User: The target is an HTH arsR-type domain-containing protein from Enterobacterales.

Target sequence: MHDLSDEFQRANEAQFFLKSISNPSRLLILCALMKTPGLSNSEIATLCGLSVSSTSQYLVKMIDIGILERKKTGKEAHYSIKDERVIEVLTILKKIF

Starting minibinder sequence: SKELAKEAVKAFEKVIEEGLSKEEFLVELLLLVAKFGDDDFDGDDDFDPNSEFSQVLNLSLIFMMFYFDGKREKAEYIKKKLEEIANQ

Model: All structures and binding effects discussed here come from computation and are not experimental results.

User: What does E24K do? The binder's E24, in helix 2, only grazes target I92.

Model: The design scores level with the starting sequence, which remains the template. The lysine brushes target I96 instead. So marginal a contact probably makes the charge reversal unimportant.

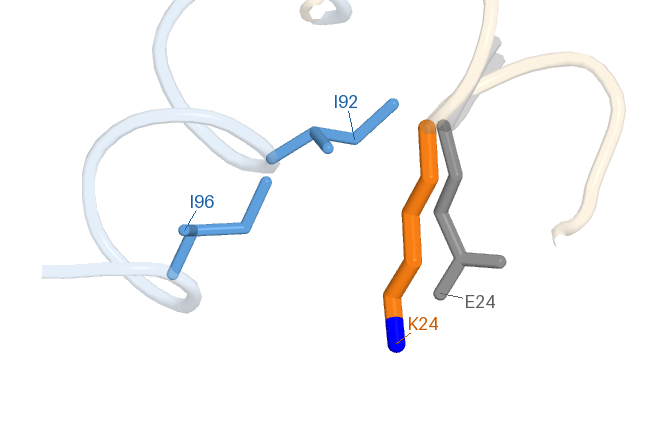
E24K near target I92 and I96, with the old side chain gray, the new one orange and target residues blue. Dashes in these pictures mark polar contacts in a single prediction; the text follows the consensus of the predictions, so the two can differ.

User: And F41H? This binder loop residue rests against target F16, K19 and S20, and its backbone hydrogen-bonds to target R26.

Model: The modelled interface deteriorates, and the variant cannot be placed reliably on the target. Histidine keeps a ring, but a smaller, more polar one, which likely replaces phenylalanine's hydrophobic packing poorly.

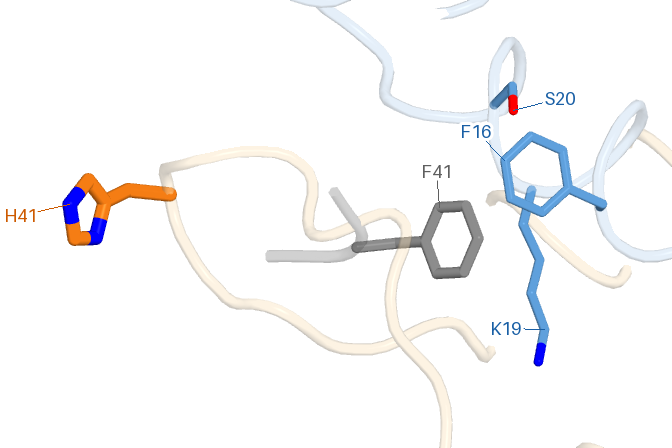
F41H laid onto the earlier design's pose, with target F16, K19 and S20.

User: What about Q55N, in helix 3? The binder's glutamine has no consistent contact with the target.

Model: It is predicted to be harmless, and the template stays. Asparagine makes no lasting contact either, so shortening the amide side chain seems to matter little.

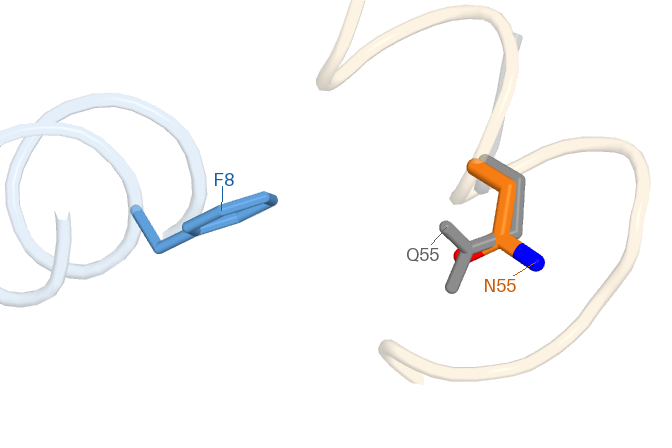
Q55N, shown with target F8.

User: V27W changes a helix 2 valine that lies against target V89, I92 and L93. How does it fare?

Model: This design is a poorer predicted binder, with no dependable docking arrangement. The target patch is hydrophobic, but tryptophan is probably too bulky for the space between the helices.

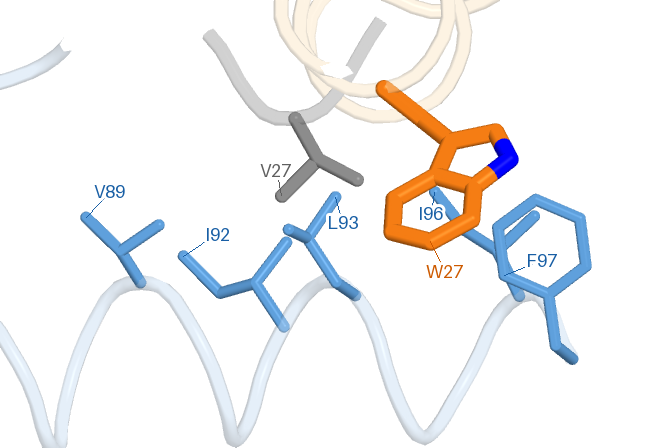
V27W with target V89, I92, L93, I96 and F97.

User: What happens with E24L/L29V? In helix 2, E24 skims target I92 and L29 sits against target L18.

Model: The pair makes no appreciable predicted difference and is not kept. Binder L24 now leans on target I96, while V29 hardly reaches L18. Binder L30 also loses target I21, and binder M65 loses target E7. The gain may offset the losses, or none may matter much.

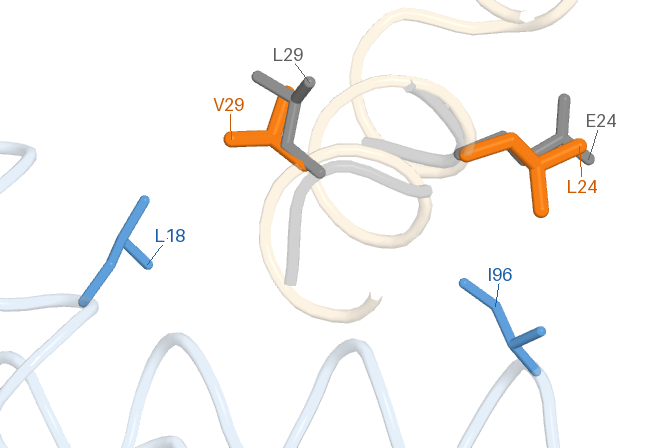
E24L/L29V with target L18 and I96, the old binder laid onto the new pose.

User: And L61Y? This helix 3 leucine covers target A11, A14 and Q15.

Model: It scores about even with the template, which stays. Tyrosine keeps the alanines and trades Q15 for target R10, while binder M65 comes off A11. The small alanines presumably leave room for a ring without favoring it.

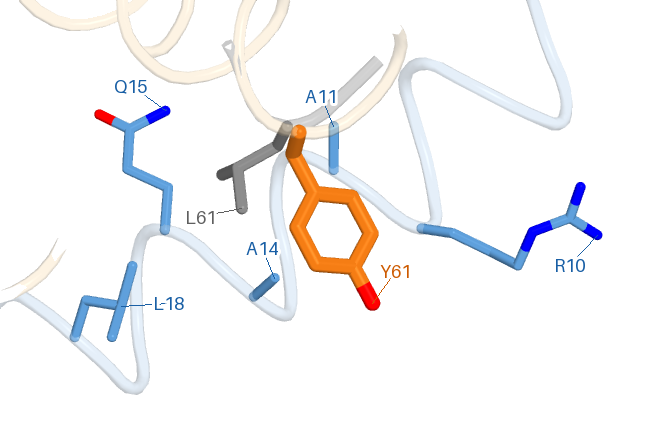
L61Y with target R10, A11, A14, Q15 and L18.

User: How about L30A, where the helix 2 leucine meets target L18, I21 and S22?

Model: The substitution is predicted to be harmful, and the binder's placement becomes uncertain. Alanine likely leaves a gap where leucine filled a largely hydrophobic site.

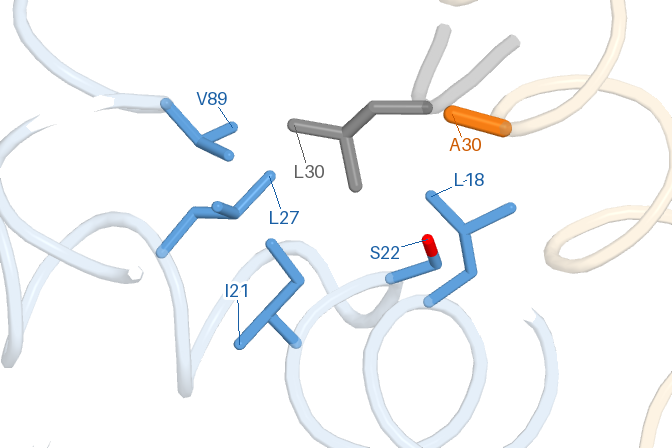
L30A with target L18, I21, S22, L27 and V89.

User: I62S replaces a helix 3 isoleucine in contact with target E7, F8 and A11. What follows?

Model: The design scores below the template and yields no trustworthy bound structure. A small, polar serine probably cannot cover F8 and A11 as the branched hydrocarbon does.

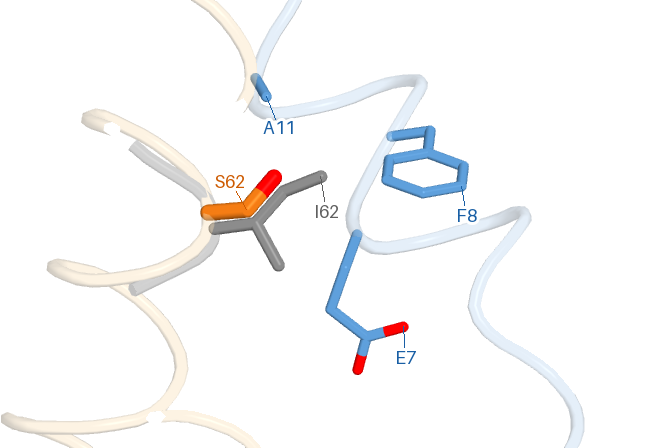
I62S with target E7, F8 and A11.

User: What does E24I do to the glutamate that just reaches target I92?

Model: The modelled interface is no better or worse, so the template stands. Isoleucine makes the same faint contact. Charged and hydrophobic residues both pass here, suggesting a peripheral position.

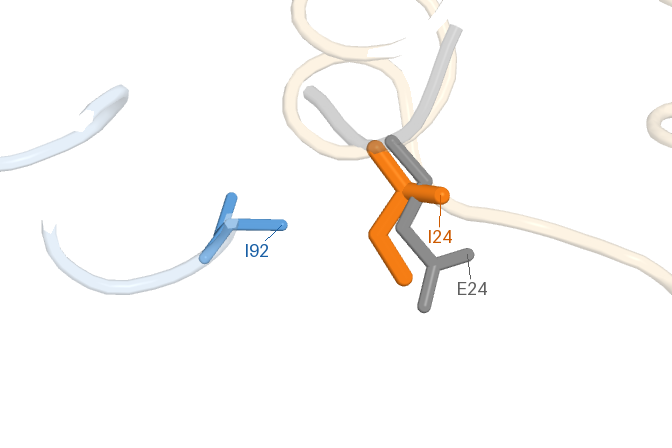
E24I beside target I92.

User: And L26F/L57I? Binder L26, in helix 2, grazes target L18, and L57, in helix 3, rests on target Q15.

Model: The modelled interface improves, and this design becomes the template. Binder F26 reaches target F17, L18 and V89, while I57 stays on Q15. Binder S54 loses its hydrogen bond to target K19. The ring filling spare hydrophobic space is a plausible cause, though neither substitution is tested alone.

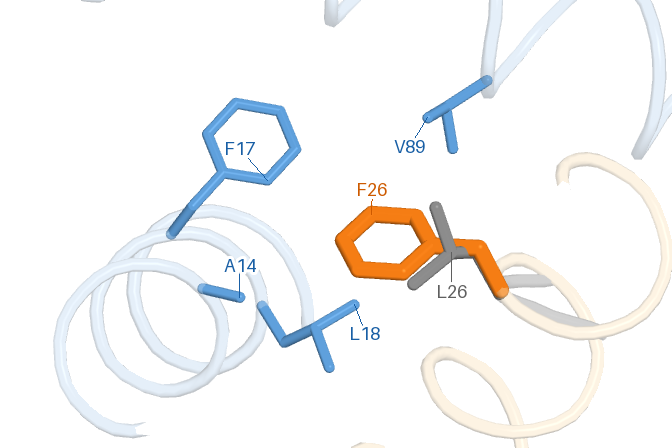
L26F with target A14, F17, L18 and V89.

User: What about F41M? The phenylalanine still lies on target F16, K19 and S20, with its backbone bonded to target R26.

Model: The result is a poorer predicted binder than the new template. Methionine keeps the backbone hydrogen bond, but its side chain moves to the target's S54, Q57 and Y58. Hydrophobicity alone seems insufficient, and the original site may need a flat, nonpolar ring.

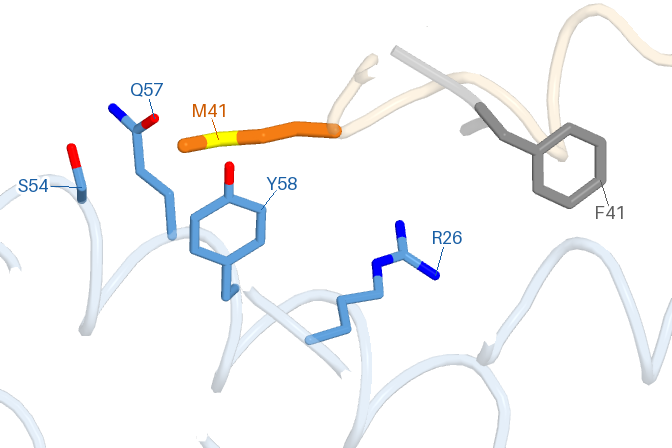
F41M with target R26, S54, Q57 and Y58, the old binder laid onto the new pose.

User: How does L61E/K74S fare? Binder L61 now touches target A11, A14, Q15 and L18, and K74, in helix 4, brushes target M1.

Model: Together they are predicted to be harmful. Binder E61 retains only the alanines, and S74 has no stable contact. Binder F47 gains target F16, but binder D42 loses a salt bridge to target K61. A charge on a mostly nonpolar surface that accepts leucine or tyrosine is the likelier problem, although K74S cannot be excluded.

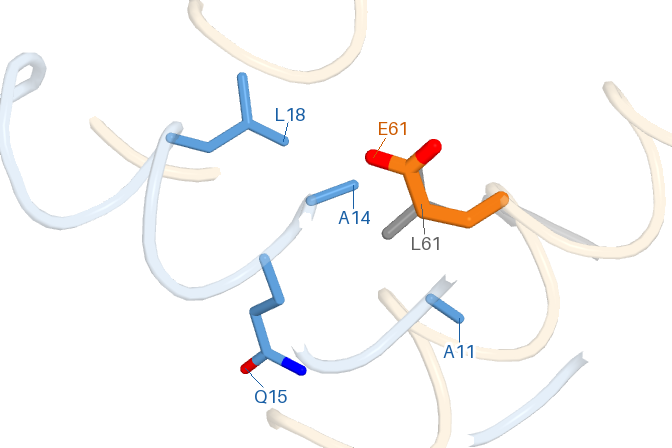
L61E with target A11, A14, Q15 and L18.

User: And E23D/L30F, both in helix 2? E23 lies against target I92, and L30 against target L18, I21 and S22.

Model: This design scores above the template and replaces it. Binder D23 stays on I92, while F30 keeps leucine's partners and adds target L27 and L93. Nearby, binder F26 trades target F17 for I92, binder V27 leaves target V89 and I92 and gains F97, and binder F47 picks up target F16. Fuller packing at position 30 would fit the alanine result, but the share due to E23D is unknown.

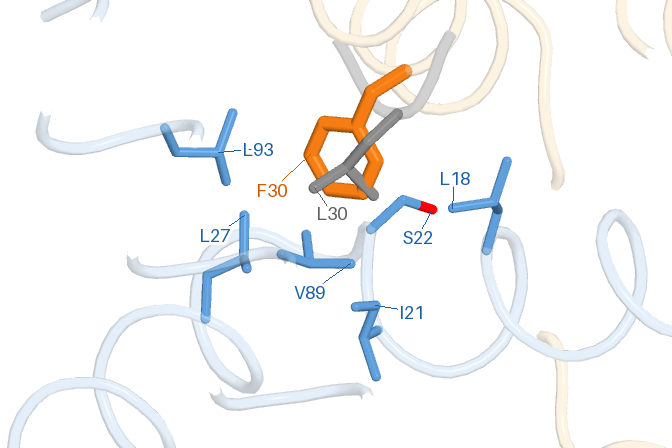
L30F with target L18, I21, S22, L27, V89 and L93.

User: What does V33I do? In the template, this helix 2 valine contacts target L18 and K19.

Model: It is predicted to be helpful and is carried into the template. Isoleucine has the same partners, and binder L61 loses target A14, so the contacts do not explain the gain. The extra carbon may simply fit more snugly.

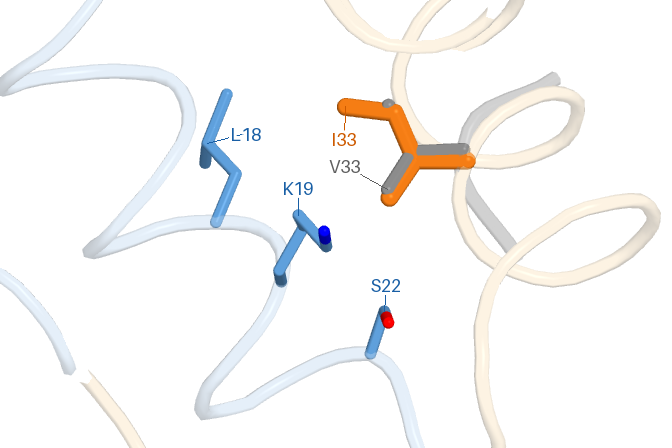
V33I with target L18, K19 and S22.

User: How about V27A, with the valine now resting on target L93, I96 and F97?

Model: The modelled interface holds steady, and the template keeps valine. Alanine gives up L93 but still meets I96 and F97. Given the tryptophan result on the starting design, this position seems to tolerate shrinking better than added bulk.

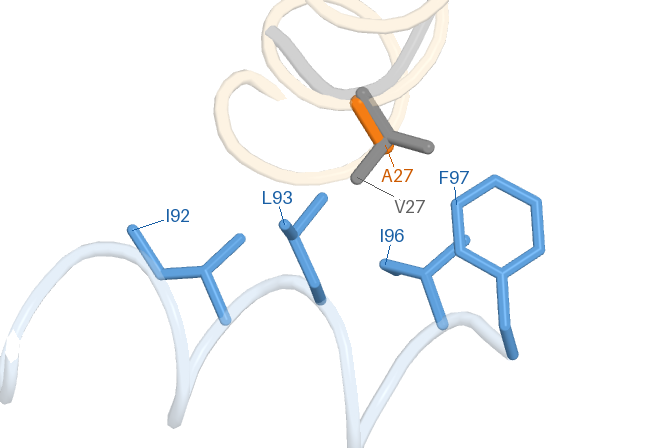
V27A with target I92, L93, I96 and F97.

User: And F12A/D44P? Binder F12, in helix 1, has no regular target contact, and D44, in the loop, skims target F16.

Model: The pair is predicted to be harmless, but it is not adopted. Binder A12 stays clear of the target, P44 settles against F16, and binder L59 gains target F8. These additions apparently contribute little, unless losing the ring at position 12 cancels them.

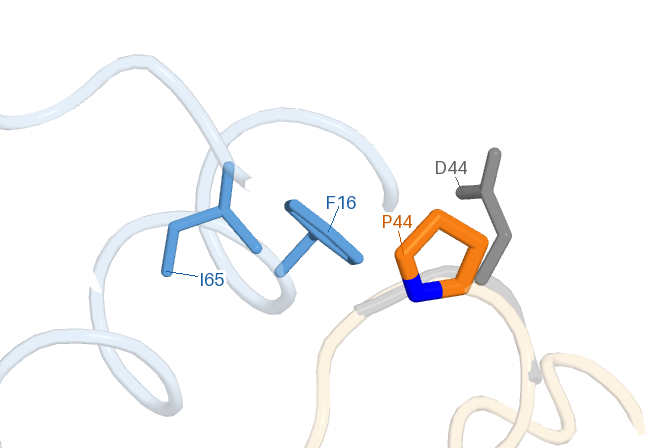
D44P with target F16 and I65.

User: What happens with N58L? This helix 3 asparagine sits against target F8 and A11 and hydrogen-bonds to target N12 and Q15.

Model: The modelled interface deteriorates sharply. Leucine touches F8, A11 and N12, but its side chain cannot make hydrogen bonds. Binder I62 also loses target E7, and new contacts from binder S54 to target K19 and binder L61 to target A14 do not compensate. The likely cost is covering polar target groups while removing their bonding partner.

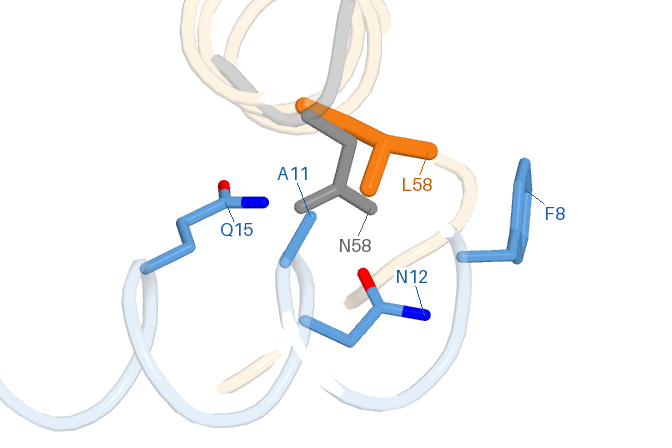
N58L with target F8, A11, N12 and Q15.

User: And L31M, at a helix 2 leucine that leans on target F97?

Model: It scores on a par with the template, which is retained. Methionine keeps F97, and binder L59 picks up target F8. Either hydrophobic side chain appears adequate here.

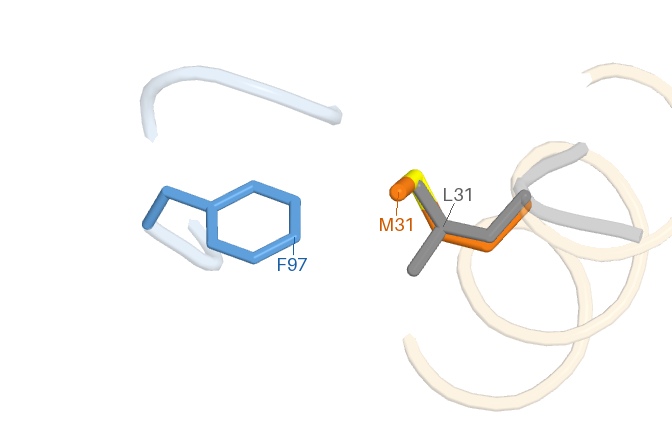
L31M beside target F97.

User: What about E24W/F41S? Binder E24 now grazes target I96, while F41 holds target F16, K19 and S20 and bonds to target R26 through its backbone.

Model: The design is a poorer predicted binder and is set aside. Binder W24 finds no steady partner, and S41 only brushes target N23. The binder's loop also loses the D39 backbone hydrogen bond to target N23, the D42 salt bridge to target K61, and F47's contact with target K19. Earlier results at both positions point toward F41S, though it is not isolated.

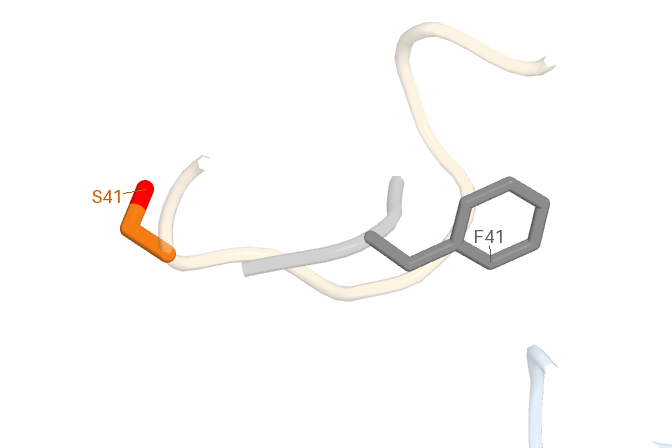
E24W/F41S shown at F41S, with the old binder laid onto the new pose and no target residue near enough to draw.

User: Which design is best overall?

Model: The one carrying E23D/L26F/L30F/V33I/L57I. It is a far better predicted binder than the start, and its interface is modelled with confidence.

Final sequence: SKELAKEAVKAFEKVIEEGLSKDEFFVELFLLIAKFGDDDFDGDDDFDPNSEFSQVINLSLIFMMFYFDGKREKAEYIKKKLEEIANQ

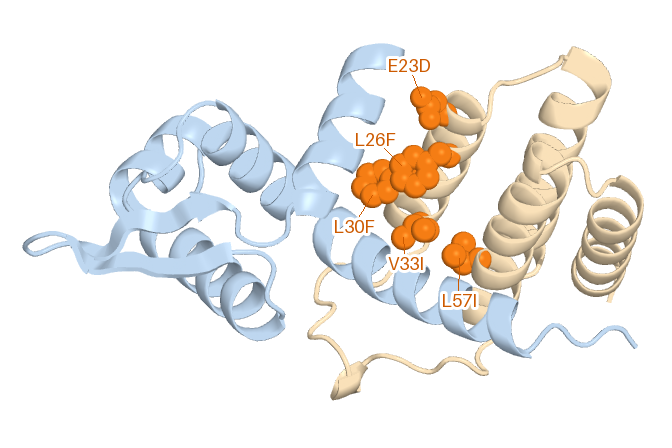
The whole final complex, with the target pale blue, the binder pale orange and side chains that differ from the start as orange spheres.

User: What does this target want from a binder?

Model: The predictions favor generous hydrophobic packing from binder helix 2 onto target L18, I21, L27, V89, I92 and L93. The best design uses phenylalanines at 26 and 30, each introduced alongside another substitution, and isoleucine at 33, against target L18 and K19. Position 27 suits a small residue such as valine or alanine.

In the loop, they favor phenylalanine at 41, on target F16, K19 and S20, apparently steadying the neighboring polar contacts. In helix 3, they favor asparagine at 58 for hydrogen bonds to target N12 and Q15, leucine or tyrosine at 61, and isoleucine at 62, over target F8 and A11. Binder positions 24, 31 and 55 look tolerant.

They argue against tryptophan at 27, alanine at 30, serine at 62, replacing F41 and, less certainly, an acid at 61. The largest predicted penalty comes from trading the hydrogen-bonding amide of N58 for a purely hydrophobic side chain.